A helical minibinder against a Clostridiaceae hydrolase

A tyrosine on one of the target's helices presented a broad aromatic face beside loops rich in histidine. The target was a hydrolase from Clostridiaceae, and the binder a 68-residue miniprotein. All structures and binding effects described here were inferred by computation rather than observed.

Target sequence: MNKQSVGKVYFTGDLHFGHFNAIKYDCRPWPDVESMTAGLIERWNSRVTDDDLVYILGDVCYRSEYPAWHYLEQMKGHKILIVGNHDGDLLKDERSRRCFDEIHSYMEIKEDGKKIILCHYPMAEWNGKTRGSWHIFAHIHAQRNEAYEAMKRMPHALNAGCMLNDFIPATFAELVANNQKFNKAD

Starting binder: MSIKEKIEEIIDIVLEEGRRQKDEKLKKEVLYEAEGLRDVYYDFISNMTEEDLEEQYNALRELLRRLQ

Predicted structure:
């Protein structure tokens, strides 16, 4: 049990397995739900190993033909769920819940010396913000709405929505770079 | 009244009328569809074109018609 064997840490969110309309509105690069499902899982497994940990910032499925465990059991690595507004059915299904090491509505973590506040919803204020802590959220997808404008003004607020991160789980550094790229394109 | 305001208003009406429906099969079908349209609207509203908004509104109006 060597601490040096601990895998990498990734973040993602708003996977929306089963959600046909997300393809159109997030400009997802698949023509249908079946190809999106295969694509999301392929991209996840192309990077995540069995030893890695992924924080999922919520909204795993939406009205999917299959329960969440159907997708989650094909995806490598340890998973922690930060509950989103579409995760209700997942939470009622014991097998789906067992796919996660932990399930929280809100979580404070330390990663690579950084304090990070995890919540599905974008927060304008968070614990330690003035002392340099970070906030990772999802929920708003790639929308440039009022919440986006508020988050854009705060460099330590990061959207982990998969559509901002090439539909691949992202490291912390990649979240920073991808959010900067998304904000500059505005 | 803007198209967005019309959609938000009719979402509430369809859901309220759907919950009052005595035909359980129709009630389940309409509520399922109306909740889906509500979710798409609120999840993606700022990415919707004017055409998308008109389609949302028309779909909700059809659901209301089915309840009446």
């Amino acid at each position: 049990m060597n601490k040096q064997s601990v895998g990498k840490v990734y973040f993602t969110g708003d996977l929306h397995f089963g959600h046909f309309n997300a393809i159109k509105y997030d400009c997802r690069p698949w023509p249908d739900v079946e190809s999106m499902t295969a694509g999301l899982i392929e991209r996840w497994n192309s990077r995540v190993t069995d030893d890695d940990l992924v924080y999922i910032l919520g909204d795993v499925c939406y009205r999917s033909e299959y329960p969440a465990w159907h997708y989650l059991e094909q995806m490598k690595g340890h998973k922690i769920l930060i509950v989103g507004n579409h995760d209700g059915d997942l939470l009622k299904d014991e097998r789906s819940r067992r796919c996660f090491d932990e399930i929280h509505s809100y979580m404070e973590i330390k990663e690579d010396g950084k304090k990070i506040i995890l919540c599905h919803y974008p927060m304008a204020e968070w614990n330690g913000k003035t002392r340099g802590s970070w906030h990772i959220f999802a929920h708003i997808h790639a929308q440039r709405n009022e919440a986006y404008e508020a988050m854009k003004r705060m460099p330590h607020a990061l959207n982990a929505g998969c559509m901002l991160n090439d539909f691949i789980p992202a490291t912390f550094a990649e979240l920073v770079a991808n959010n900067q790229k998304f904000n500059k394109a505005d | 009244m803007s198209i967005k305001e019309k959609i938000e208003e009719i979402i509430d009406i369809v859901l309220e009328e759907g919950r009052r429906q005595k035909d359980e099969k129709l009630k389940k079908e309409v509520l399922y569809e109306a909740e889906g349209l509500r979710d798409v609207y609120y999840d993606f509203i700022s990415n919707m074109t004017e055409e998308d908004l008109e389609e949302q509104y028309n779909a909700l109006r059809e659901l209301l018609r089915r309840l009446q």

The tyrosine, Tyr25, lay against the binder's Phe44 and Met48, while the binder's second helix made most of the other contacts. Each round mutated the parent sequence, meaning the best design so far, and was judged against it. Mutations always refer to the binder.

Round 1. Gly36→Asp, Asp43→Tyr and Asp52→Gln replaced a glycine grazing target Tyr62 and Arg63, a hydrogen-bonding partner of target His86, and a salt-bridge partner of target Lys24. The variant was predicted to bind far less tightly. Asp36 hydrogen-bonded to target His19 and Asn21, and Tyr43 to Asn85 and His86, but Gln52 lost the salt bridge. Disturbed contacts at binder Asp39, Phe44 and Asn47 may have added to the cost.

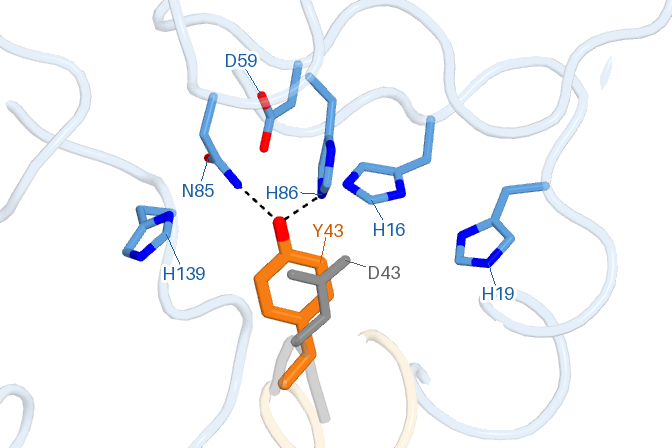
Asp43→Tyr near target Asn85 and His86, with the old side chain gray, the new one orange and target residues blue. Dashes in these pictures mark polar contacts in a single prediction; the text follows the consensus of the predictions, so the two can differ.

Round 2. Tyr32→Lys, Asp43→Lys and Ile45→Lys altered residues touching target Arg63, His86 and Gln143. Once they were introduced, the predicted interaction weakened sharply. No reliable placement emerged; added positive charge, especially near Arg63, was a plausible cause.

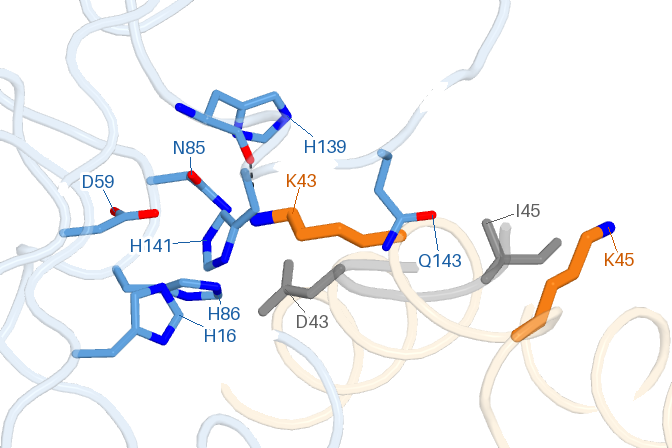
Asp43→Lys and Ile45→Lys with target His86, His141 and Gln143.

Round 3. Tyr32→Gln, Asp43→Asn, Phe44→Trp and Asn47→Asp changed the contacts with target Arg63 and His86, the ring against Tyr25, and a hydrogen bond to Tyr25's backbone. With these, the binder likely ranked far below the parent sequence. Its position became uncertain, and no single mutation could be blamed.

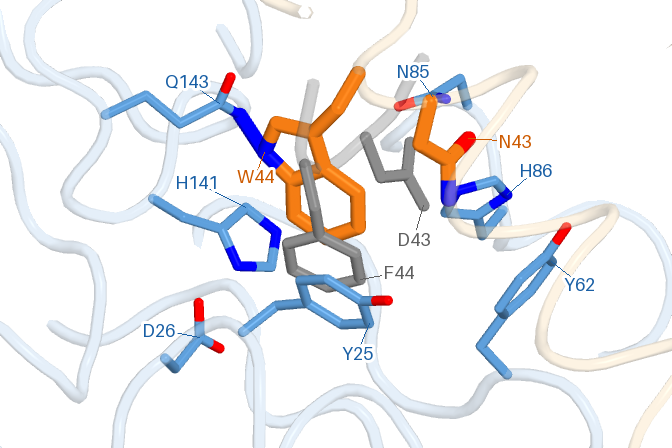
Phe44→Trp and Asp43→Asn with target Tyr25, Asp26 and His86.

Round 4. Phe44→Trp alone enlarged the ring nestled among target His19, Ala22, Tyr25 and His141. The computed hold was neither tighter nor looser. The indole kept those neighbors and hydrogen-bonded to target Asp26, so it apparently fitted, but the parent sequence stayed unchanged.

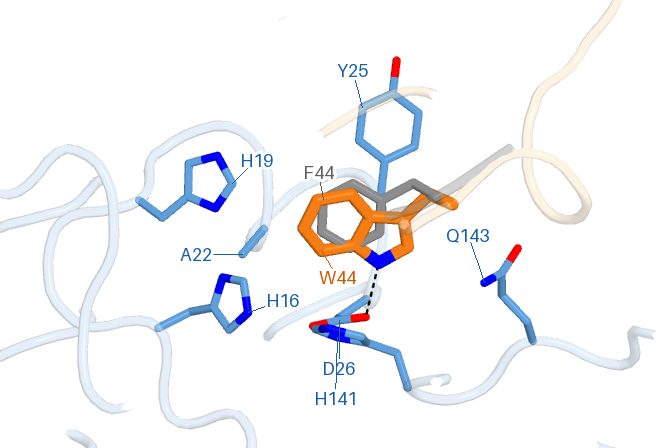
Phe44→Trp among target His19, Tyr25, Asp26 and His141.

Round 5. Gly36→Glu, Val40→Ile and Ile45→Asn changed the glycine near target Arg63, a valine against Asn21, and a backbone contact with Gln143. Swapping them in gave a stronger predicted binder, which became the parent sequence. Glu36 and the existing Glu35 formed salt bridges with Arg63, Ile40 reached Tyr25, and Asn45 kept the backbone bond. Charge pairing and fuller packing may both have helped.

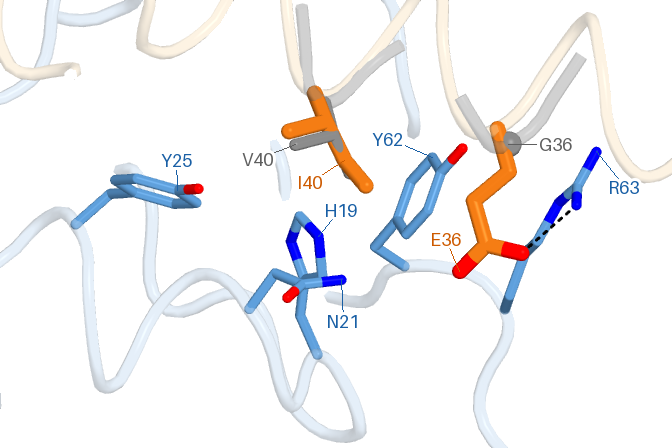
Val40→Ile and Gly36→Glu with target Asn21, Tyr25 and Arg63.

Round 6. Glu35→Ser, Glu36→Pro and Asp39→Ser removed the acids paired with target Arg63 and another bonded to Tyr62. With these present, the hold was expected to loosen greatly. The binder found no dependable position, perhaps because the lost charges were compounded by a helix-disrupting proline.

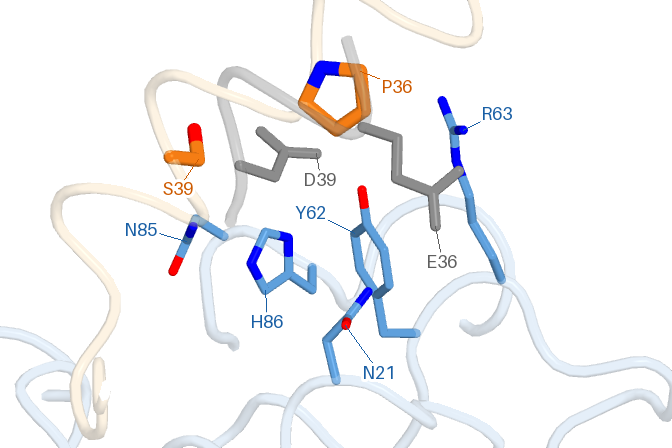
Asp39→Ser and Glu36→Pro, laid onto the earlier design's pose, near target Tyr62 and Arg63.

Round 7. Tyr32→Glu, Phe44→Leu and Ser46→Asn replaced the rings against target Arg63 and Tyr25 and a serine hydrogen-bonded to Gln143. This variant was predicted to bind much less tightly. Its placement was unresolved, possibly reflecting lost aromatic surface at two separate patches.

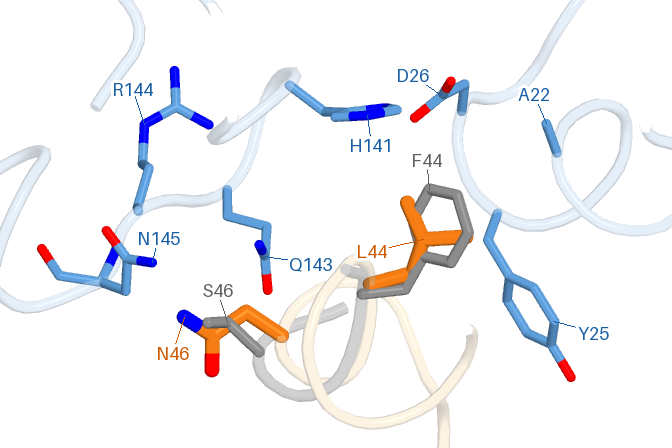
Phe44→Leu and Ser46→Asn with target Tyr25, His141 and Gln143.

Round 8. Lys4→Arg changed a residue without steady target contact, Glu36→Asp shortened a partner of target Arg63, and Asn45→Pro altered a backbone contact with Gln143. The modelled interaction weakened markedly, leaving no trustworthy arrangement. Proline, which lacks a backbone amide hydrogen and strains helices, was a reasonable suspect.

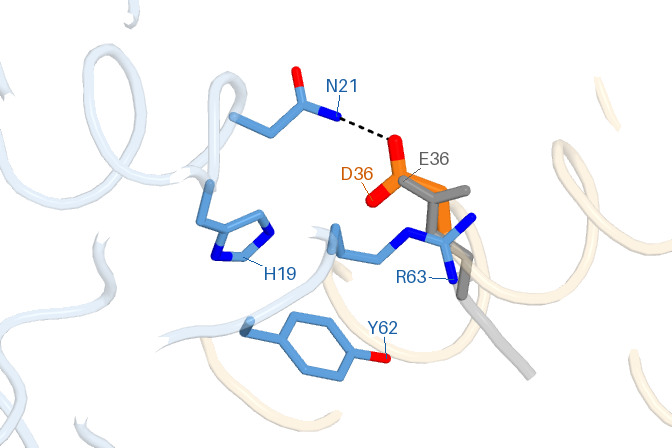
Glu36→Asp near target Tyr62 and Arg63.

Round 9. Phe44→Leu alone removed the ring among target His19, Ala22, Tyr25 and His141. With it, the binder likely ranked below the parent sequence. Leucine kept Tyr25 and His141 but lost His19 and Ala22, suggesting that it underfilled the pocket.

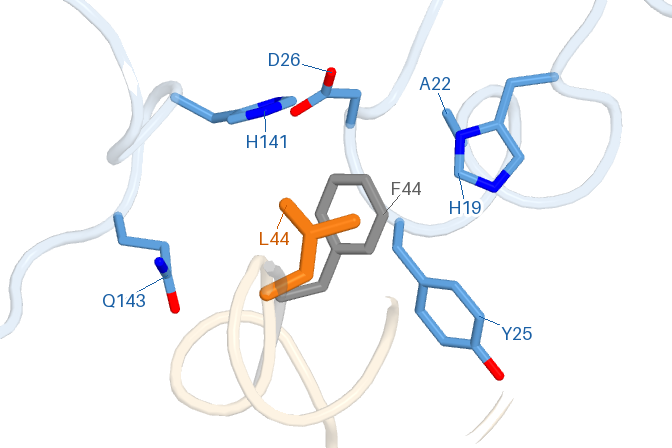
Phe44→Leu among target His19, Ala22, Tyr25 and His141.

Round 10. Glu35→Leu and Glu36→Lys replaced the partners of target Arg63, while Ile40→Tyr and Met48→Gln changed residues against Tyr25. The computed hold was far looser. No credible complex formed, and either charge repulsion at Arg63 or poor fit beside Tyr25 could have been responsible.

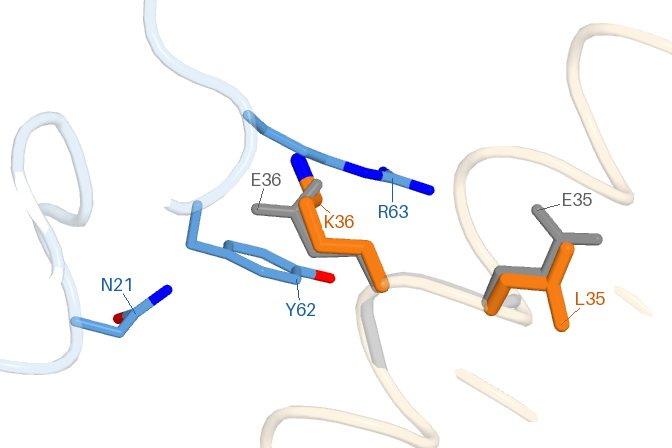
Glu36→Lys and Glu35→Leu, laid onto the earlier design's pose, near target Arg63.

Round 11. Ile40→Leu, Asn45→Asp and Asp52→Asn altered contacts with target Asn21 and Tyr25, the backbone bond to Gln143, and the salt bridge to Lys24. The swap gave a weaker predicted binder. Leu40 and Asp45 preserved their predecessors' contacts, whereas Asn52 only skimmed Lys24 and Tyr25. That loss may have mattered, though it was not isolated.

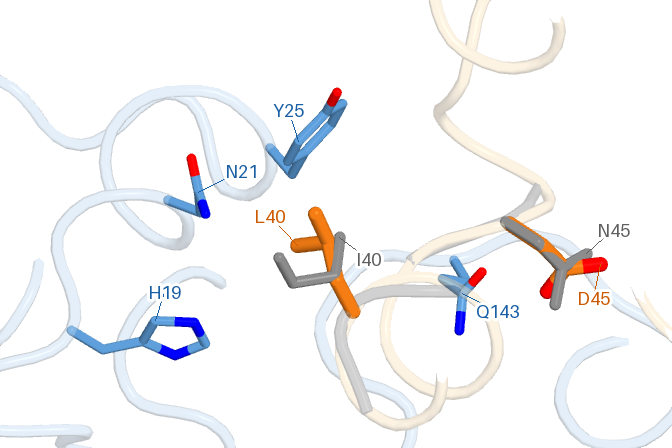
Ile40→Leu and Asn45→Asp with target Asn21, Tyr25 and Gln143.

Round 12. Glu35→Leu, Asp39→Tyr and Asp52→Asn replaced acids engaging target Arg63, Tyr62 and Lys24. The hold was expected to stay about the same, and the parent sequence was retained. Both replaced salt bridges vanished, as did binder Asp43's hydrogen bonds, but Tyr39 bonded to target His86 and Glu36 to His19 and Asn21. These gains may have offset the losses; neither bridge appeared indispensable.

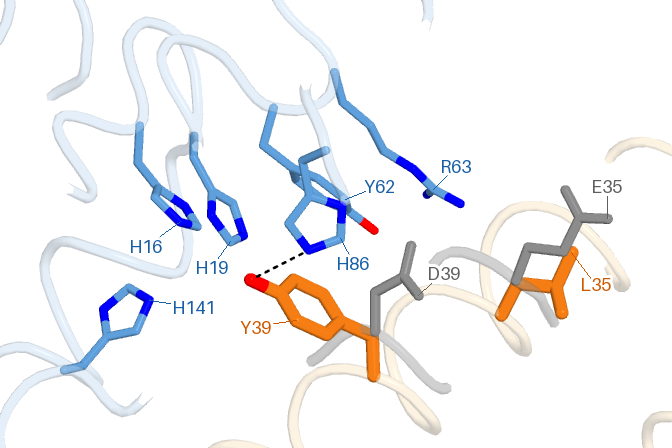
Asp39→Tyr and Glu35→Leu with target Tyr62, Arg63 and His86.

Round 13. Phe44→Trp again enlarged the ring beside target Tyr25 and His141, now alongside binder Glu36, Ile40 and Asn45. The variant was predicted to bind more tightly and became the parent sequence. Tryptophan added contact and a hydrogen bond with target Asp26, just as in round 4. Its benefit therefore seemed to depend on the surrounding sequence, in a way its own contacts did not explain.

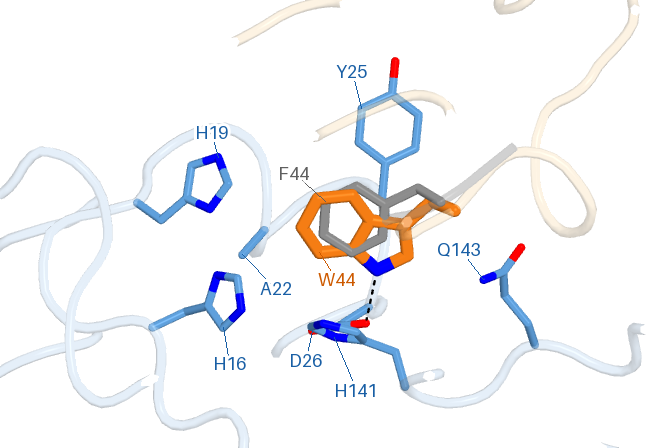
Phe44→Trp with target Ala22, Tyr25, Asp26 and His141.

Round 14. Gly18→Ala and Arg20→Lys changed first-helix residues without steady target contact, while Tyr42→Glu and Asn47→Val changed residues touching target Gln143. Once they were introduced, the predicted interaction strengthened, and all were carried forward. Glu42 hardly reached Gln143, but Val47 lay against both it and Tyr25, and binder Trp44 gained target His16 and Asn21. Added nonpolar contact or helix stabilization by alanine might have contributed.

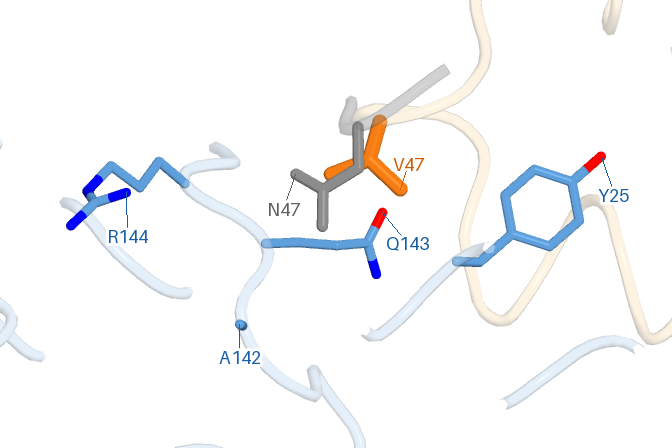
Asn47→Val with target Tyr25 and Gln143.

Round 15. Ile40→Tyr alone replaced the side chain resting against target Asn21 and Tyr25. With it, the binder likely ranked far below the parent sequence. No convincing placement remained. Since valine, isoleucine and leucine had all fitted here, the ring was probably too bulky, which may also help explain round 10.

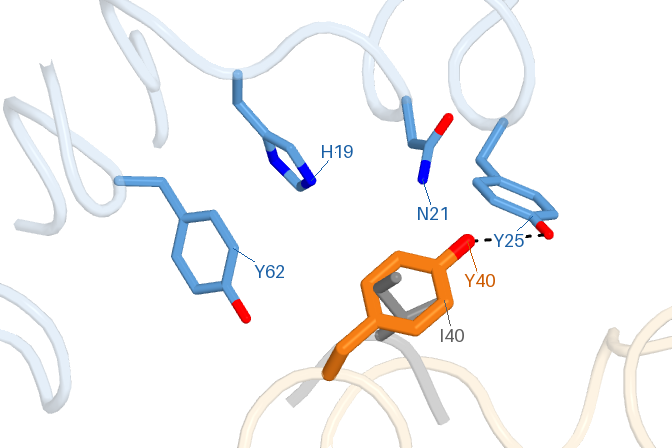
Ile40→Tyr near target Asn21 and Tyr25.

Round 16. Glu35→Lys, Asp39→Glu, Asp43→Asn and Trp44→Val altered partners of target Arg63, Tyr62 and His86, and the indole beside Tyr25. The computed hold was much looser, with no settled binding mode. An emptied pocket and a lysine facing Arg63 were plausible causes.

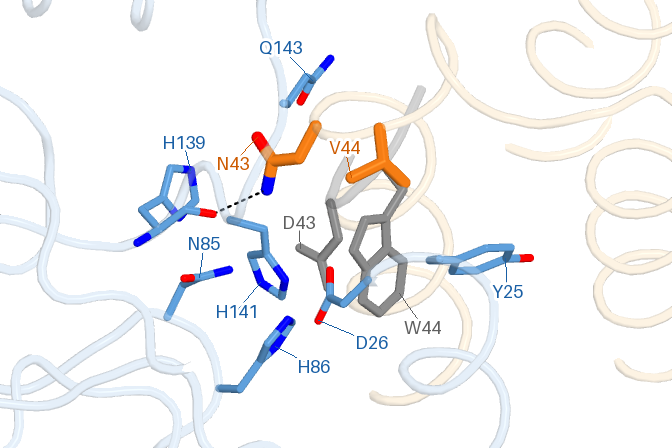
Trp44→Val and Asp43→Asn with target Tyr25, Asp26, His86 and His141.

The best design came from round 14 and combined the mutations of rounds 5, 13 and 14. It was predicted to bind far better than the starting design, with a confidently modelled interface.

Final binder: MSIKEKIEEIIDIVLEEARKQKDEKLKKEVLYEAEELRDIYEDWNSVMTEEDLEEQYNALRELLRRLQ

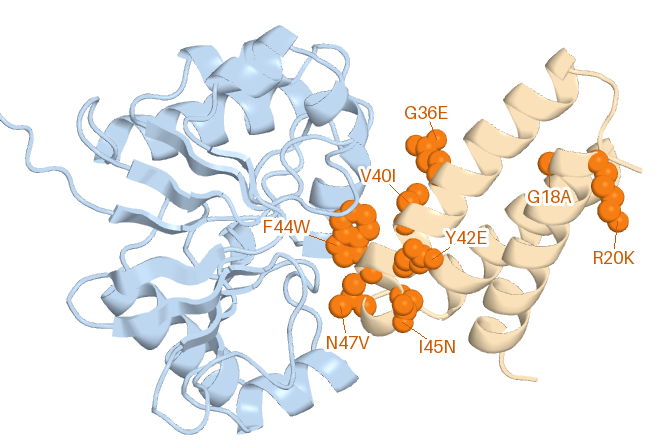
The final complex, with the target pale blue, the binder pale orange and side chains that differ from the start as orange spheres.

The predictions favored a large aromatic at binder position 44, ultimately tryptophan, filling the pocket around target Tyr25 and His141 and hydrogen-bonding to Asp26. Around it, they favored nonpolar side chains against Tyr25: a compact aliphatic at 40, valine at 47 and methionine at 48. Only positions 40 and 44 were tested singly, so the other preferences were less certain.

The favored designs also met target Arg63 with Tyr32 and glutamates at 35 and 36, Tyr62 and His86 with Asp39 and Asp43, and Lys24 with Asp52. Backbone hydrogen bonds from positions 43, 45 and 46 held target Gln143. The acids at 35, 39 and 52 could be replaced together at little predicted cost. The predictions argued against tyrosine at 40 and smaller aliphatics at 44 and, more tentatively, against replacing Asp43, facing Arg63 with lysine, or placing proline in the binding helix.